# Side-chain choices in a minibinder against a Fur family regulator

The target was a Fur family transcriptional regulator from Anaerolineales.

Target sequence: MSHHTINYVQQIRDRGYRMTPQRQIVLDTVCAHGGHATASEIYESVNEQQPAINRATVYRILDFFCELQLVAKADIGGRTIFEVVGDSPHHHLVCRQCAQMTSLADHHFDELAAHLLEEHGFEADLSHLAITGLCAECRQAQDA

Starting minibinder sequence: SERERRIRAVLERLREVVRAAKREGGFEEEFWRAVDEVFDGVPAEDMEELWRLFKRIKREIMAQ

Computed backbone of the complex, before any changes:
Amino acid sequence: MSHHTINYVQQIRDRGYRMTPQRQIVLDTVCAHGGHATASEIYESVNEQQPAINRATVYRILDFFCELQLVAKADIGGRTIFEVVGDSPHHHLVCRQCAQMTSLADHHFDELAAHLLEEHGFEADLSHLAITGLCAECRQAQDA
Amino acid sequence: SERERRIRAVLERLREVVRAAKREGGFEEEFWRAVDEVFDGVPAEDMEELWRLFKRIKREIMAQ
Repeated sequence: MSHHTINYVQQIRDRGYRMTPQRQIVLDTVCAHGGHATASEIYESVNEQQPAINRATVYRILDFFCELQLVAKADIGGRTIFEVVGDSPHHHLVCRQCAQMTSLADHHFDELAAHLLEEHGFEADLSHLAITGLCAECRQAQDA
Repeated sequence: SERERRIRAVLERLREVVRAAKREGGFEEEFWRAVDEVFDGVPAEDMEELWRLFKRIKREIMAQ
């Protein structure tokens, strides 16, 4: 976790931005949640460390990280969750019945991306998808 | 309702803050302090909706 956090700080500085204490605390908090935290959950954790921080400041810093592609967001089950981009790009399979999430590695979509470009002229952004469906457990319950 | 009146007041205040920042040539620290003040009184359950609406307001006013 700390090595990835250090790499993101350097990426921010390389782009000409300052790494303020508020930005550092928010980044550390996103990393600590392990990729499944809402903005509200991130705010609550940040607020415990720095009670003076405003909610809008946390949301703005999250947007800043998303614009720099250091944090990804996904809309899963009506919730917007945030996770750091960097260990590996991945996608989420979300069960519409039980909301169970499964991570799927990026390479499973290489053929889809190539097809979209070659057959449709569409350069797809497949770095972080939430794919809604029905998990194996819920499928078996319906078949029973 | 009281909630609906509160939400409308927050949105109107956000429009005023964004318009003032556009006239003054940018979104700098004074702008963000004003935004922080508006959101300081927003209940947690309204925060995600109002933040989304704020971003839409900012885009709409900047596109004019």

All structures and binding effects described here were predicted by computation, and none was measured.

## The aromatic contacts around target A56 and Y59

The first design carried W51F+K55R. Binder W51 had rested against target A56, Y59 and R60 and hydrogen-bonded to D63, while binder K55 had formed a salt bridge with D63. The design ranked far worse than the start, and no reliable binding pose emerged. Phenylalanine lacks tryptophan's ring NH, so a lost hydrogen bond was one possible cause, although the two substitutions were not separated.

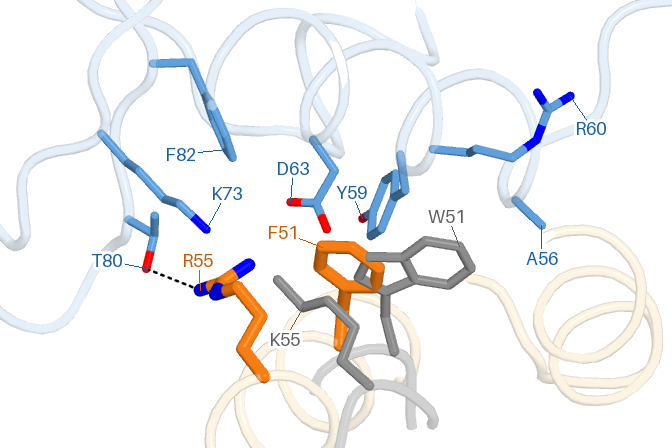
W51F+K55R near target A56, Y59, R60, D63 and K73, with old side chains in gray, new ones in orange and target residues in blue. The close-ups each come from a single predicted structure, whose polar contacts are dashed; the text goes by what most predictions agree on, which may be fewer bonds.

F39W enlarged a residue of the binder's second helix that had touched target A56. By the score, this was far inferior to the start. The binder could not be placed with confidence, perhaps because the larger ring did not fit the available space.

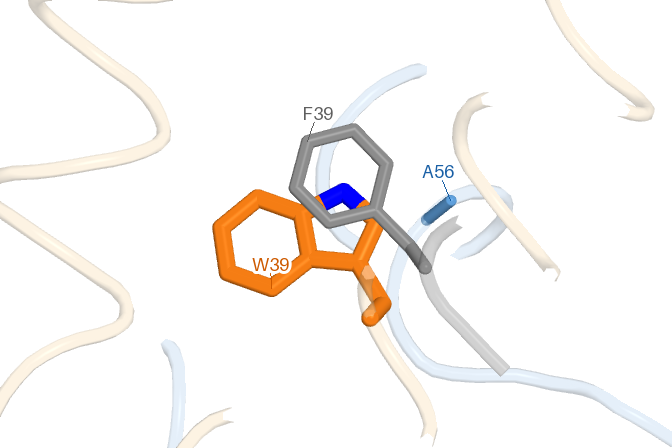
F39W beside target A56.

M47F+E48D changed two neighbors on the binder's third helix. M47 had lain against target R55, A56 and Y59, and E48 against Y59. This design ranked better and became the running best, so both substitutions were carried forward. Binder F47 kept the same three partners, D48 added a hydrogen bond to its contact with target Y59, and binder F39 lost its contact with A56. A rigid ring may have suited this patch better than flexible methionine, and the shorter acid may have met the tyrosine more neatly, but neither could be credited alone.

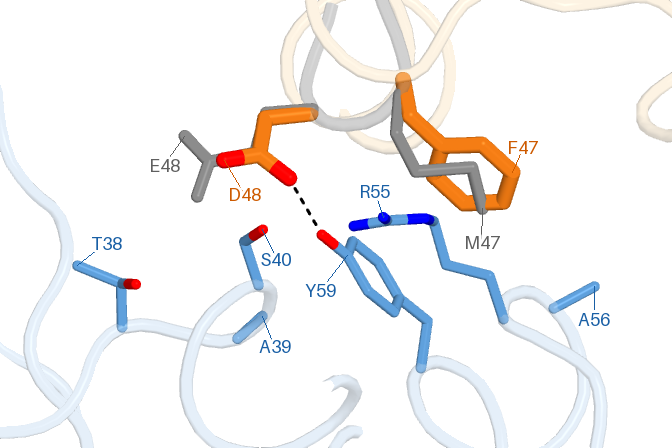
M47F+E48D with target R55, A56 and Y59, alongside T38, A39 and S40.

F47W put a larger aromatic group where phenylalanine had met target R55, A56 and Y59. It ranked far worse than the running best and gave no dependable model of the complex. Aromatic character alone was evidently insufficient, and the double ring was probably too bulky.

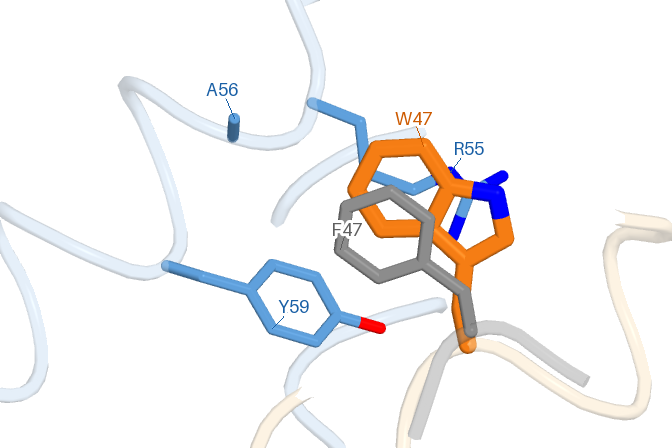
F47W with target R55, A56 and Y59.

## The side facing target R60 and D63

In D36G+K55Y, the binder's aspartate had only grazed target N54 and A56, while its lysine had paired with target D63, close to the like charge of target K73. The result was inferior to the running best by the score. Binder Y55 lay against D63 and hydrogen-bonded to it, and G36 retained a faint contact with A56. Giving up the salt bridge could have explained the decline, as could placing flexible glycine in a helix.

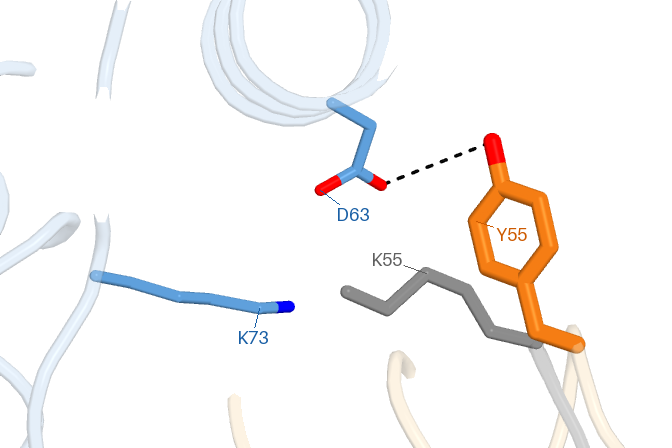
K55Y beside target D63 and K73.

W32E+W51F replaced two binder tryptophans. W32 had leaned on target R60, and W51 had spanned A56, Y59 and R60 while bonding to D63. The pair ranked far worse than the running best, leaving the binding pose uncertain. This was the second poor result involving W51F, which cast suspicion on it, though this design alone could not assign the blame.

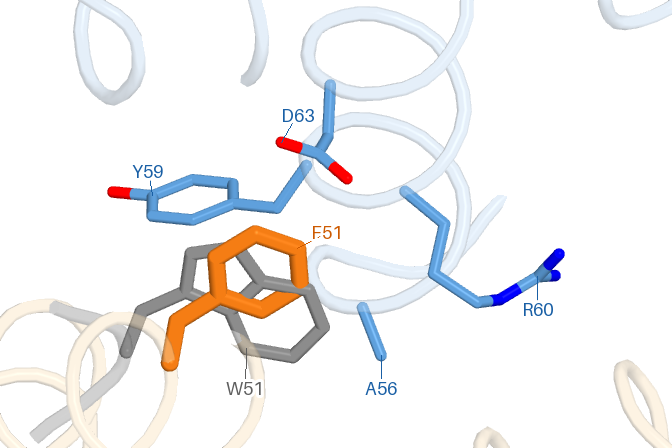
W51F among target A56, Y59, R60 and D63.

## The binder's third helix and its surroundings

R52P altered a binder residue that had made no lasting contact with the target. The score put it far below the running best. Proline made no lasting contact either, but binder D48 lost its packing against target Y59. Because proline cannot donate a backbone hydrogen bond, it probably distorted the helix carrying F47, D48, W51 and K55.

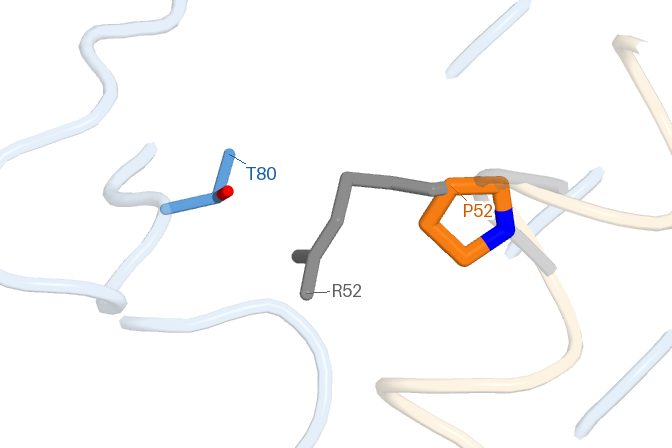
R52P with target T80.

The next design, F47W+D48Y, changed both the ring that had covered target R55, A56 and Y59 and the acid that had bonded to Y59. It ranked far worse than the running best. The binder was modelled in a different pose, with W47 against target V9, R13, M19 and T20 and hydrogen-bonded to Q24, while Y48 only brushed target residues 6 to 9, Q24 and L27. The two larger side chains may not have fitted the original site, and new contacts elsewhere did not amount to better predicted binding.

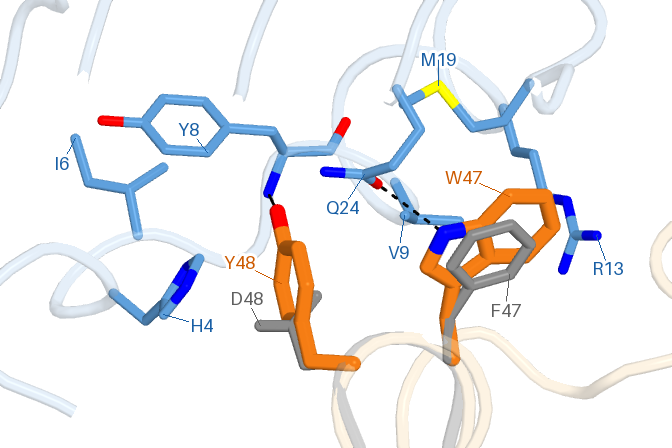
F47W+D48Y with the old binder laid onto the new pose, near target I6, Y8, V9, R13, M19 and Q24.

A44E+K55R replaced a binder alanine that had lightly touched target R55, together with the lysine that had bridged to target D63. This design was far inferior to the running best by the score. The new glutamate formed a salt bridge with target R55 but also sat near the target's own E44. The new arginine kept the bridge to D63 and remained close to target K73. Repulsion between the glutamates, or the bulk of the arginine, may have outweighed the added charge pair.

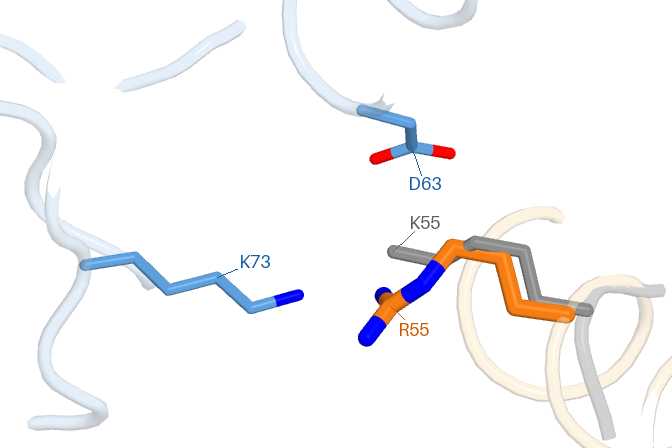
Binder K55R beside target D63 and K73.

With F47L, a branched aliphatic side chain took the place of the ring against target R55, A56 and Y59. The design ranked far worse than the running best, and no convincing complex was predicted. Taken with F47W, this suggested that the patch needed a particular size and shape as well as hydrophobicity.

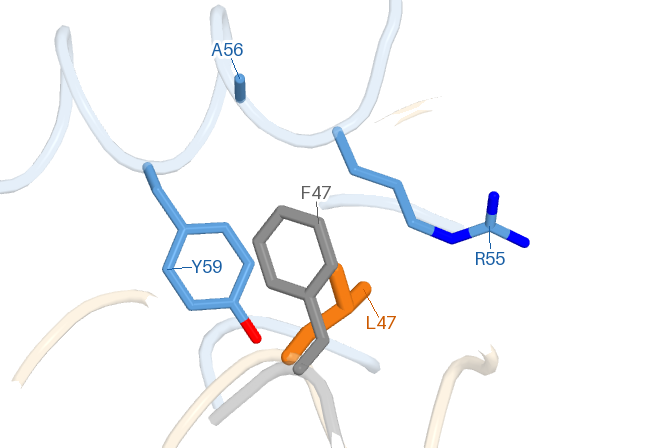
F47L with target R55, A56 and Y59.

V42F+D48E changed a binder loop residue with no persistent target contact and lengthened the acid that had bonded to target Y59. Against the running best it ranked far worse, with no trustworthy pose to inspect. The extra methylene may have spoiled the hydrogen bond. However, the starting design had docked with E48, so the bulky loop substitution was also a plausible cause.

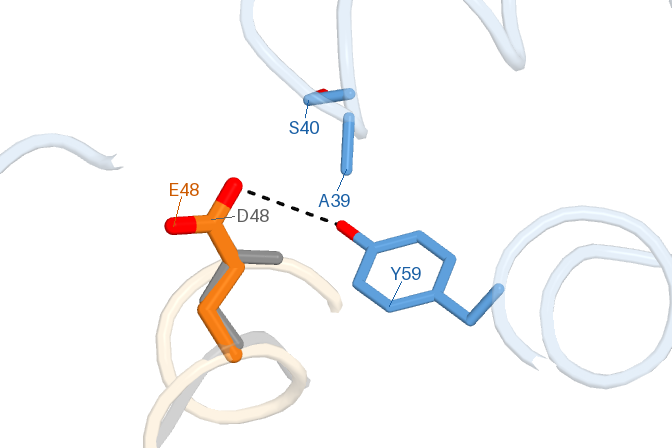
D48E near target A39, S40 and Y59.

D36L+R52Q removed two binder charges, at D36, which had skimmed target N54 and A56, and at R52, which had no regular partner. By the score it was far inferior to the running best, and its placement on the target was unresolved. The sparse contacts of the old residues did not explain so large a loss.

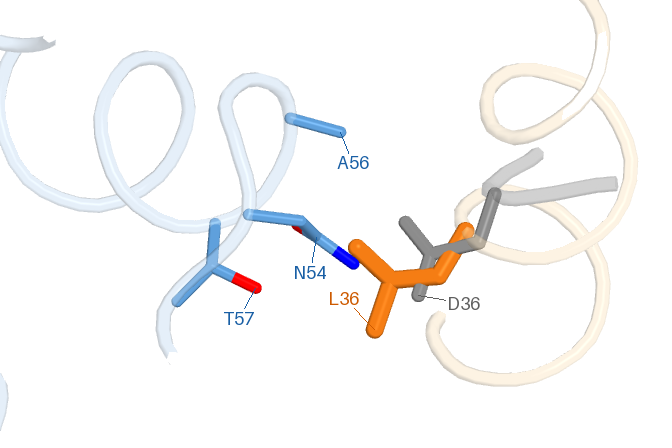
D36L near target N54, A56 and T57.

D48Q exchanged the aspartate bonded to target Y59 for a longer, neutral amide. This single substitution ranked far worse than the running best and yielded no reliable pose. Since glutamine can also form hydrogen bonds, aspartate's short reach, its negative charge or both probably mattered.

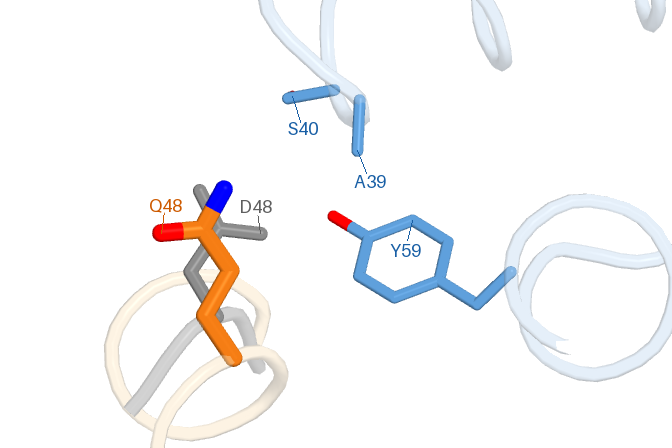
D48Q near target A39, S40 and Y59.

F47W+W51V enlarged one binder side chain and shrank another. Both had touched target A56 and Y59, with F47 also reaching R55 and W51 reaching R60 and D63. The design ranked far worse than the running best and could not be docked with confidence. F47W had done similar harm alone, so the valine's effect was unknown, except that it offered no rescue.

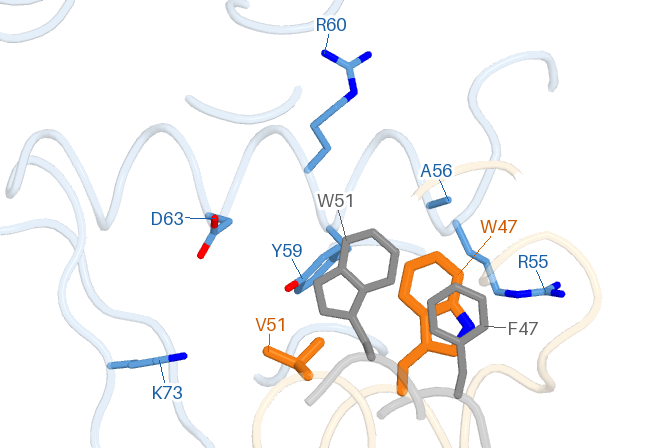
F47W+W51V among target R55, A56, Y59, R60 and D63.

F47Q+W51T put polar side chains in place of the same two rings over target A56 and Y59. It was far inferior to the running best by the score, and the predicted arrangement was unreliable. The likely cost was the loss of much of the binder's nonpolar contact surface, though each position's share was unclear.

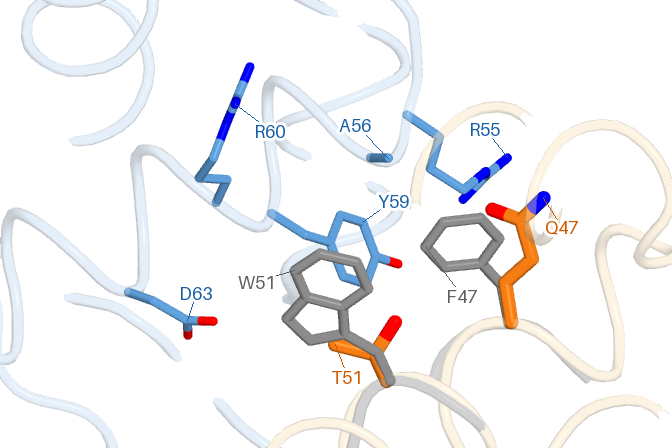
F47Q+W51T laid onto the earlier design's pose, with target R55, A56, Y59, R60 and D63.

## The binder's two helices along target N54 to R60

D36E+K58Q lengthened the binder acid that had just reached target N54 and A56, and neutralized a lysine with no sustained target contact. The design ranked about level with the running best, and neither substitution was kept. Binder E36 lay against target A56 and hydrogen-bonded to T57, Q58 found no regular partner, and binder K55 was no longer close to target K73. These apparently favorable changes may have been too small to count, or were offset by the cost of ordering a longer side chain.

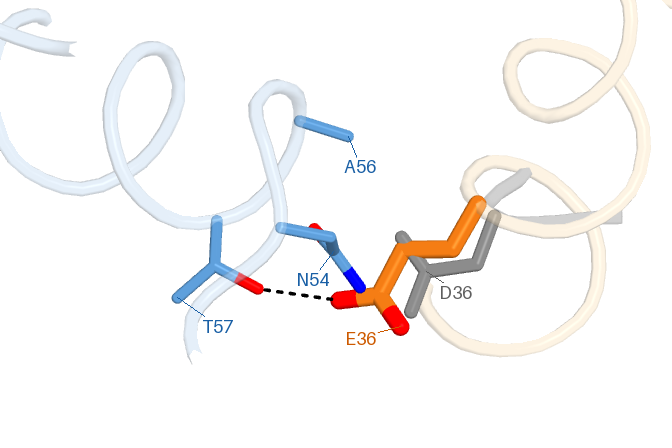
D36E near target N54, A56 and T57.

R52L placed leucine at a binder position where arginine had held no stable target contact. The score was essentially unchanged, and the running best kept R52. Leucine did not engage the target either. As it suits a helix well, the result supported the idea that R52P had done its harm through the backbone.

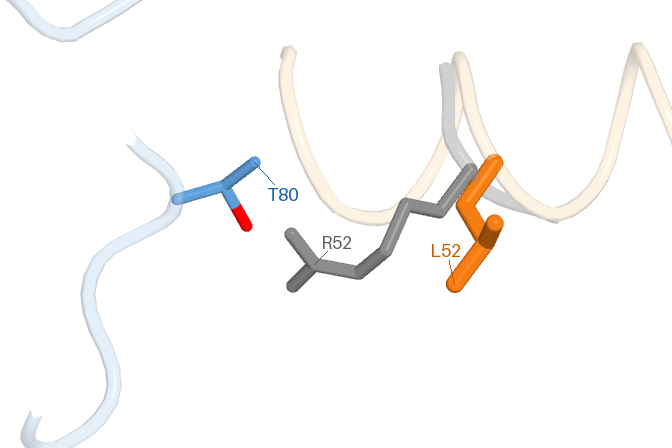
R52L with target T80.

F47S put a small hydroxyl side chain where the ring had met target R55, A56 and Y59. It ranked far worse than the running best, with no well-defined pose. Serine probably left the patch uncovered. Tryptophan, leucine and serine had now each fallen far short as single substitutions, consistent with a close fit for phenylalanine.

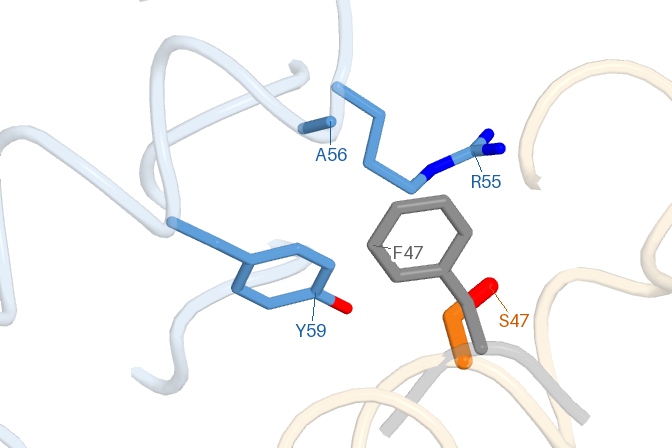
F47S with target R55, A56 and Y59.

W32E, this time alone, replaced the binder tryptophan that had leaned on target R60. The design was superior by the score and became the running best. E32 still lay against R60 and now formed a salt bridge with it, and binder D36 gained a bridge to the same arginine. Two carboxylates apparently suited this positive side chain better than an aromatic ring had. The result also clarified W32E+W51F: that design differed from this one only at position 51, so its large loss traced to W51F.

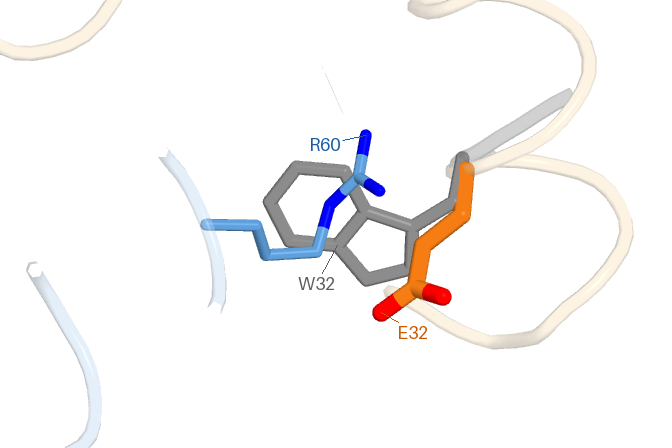
W32E beside target R60.

## The interface as a whole

The best design overall carried W32E+M47F+E48D. It ranked far better than the start, and its interface was predicted with confidence.

Final sequence: SERERRIRAVLERLREVVRAAKREGGFEEEFERAVDEVFDGVPAEDFDELWRLFKRIKREIMAQ

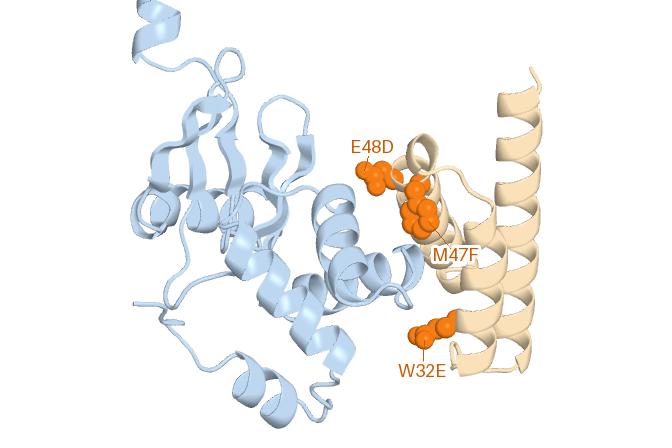
The whole final complex, with the target in pale blue, the binder in pale orange and the side chains of W32E+M47F+E48D as orange spheres.

The predictions favored a binder that covered target A56 and Y59 with two particular aromatic residues. Position 47 did best with phenylalanine, which also reached target R55. Position 51 needed tryptophan, which extended to target R60 and donated a hydrogen bond to D63.

Around these rings, the predictions favored complementary polar groups. Binder D48 supplied a short acid for target Y59. Binder E32 and D36 both paired with target R60, and D36 also hydrogen-bonded to N54, although glutamate had been tolerated at that position in an earlier design. Binder K55 paired with target D63, and its alternatives were tested only alongside other substitutions.

The changes to avoid, by these predictions, were a larger, smaller or aliphatic side chain at binder position 47, loss of the tryptophan at 51, glutamine at 48, tryptophan at 39 and proline within the third helix.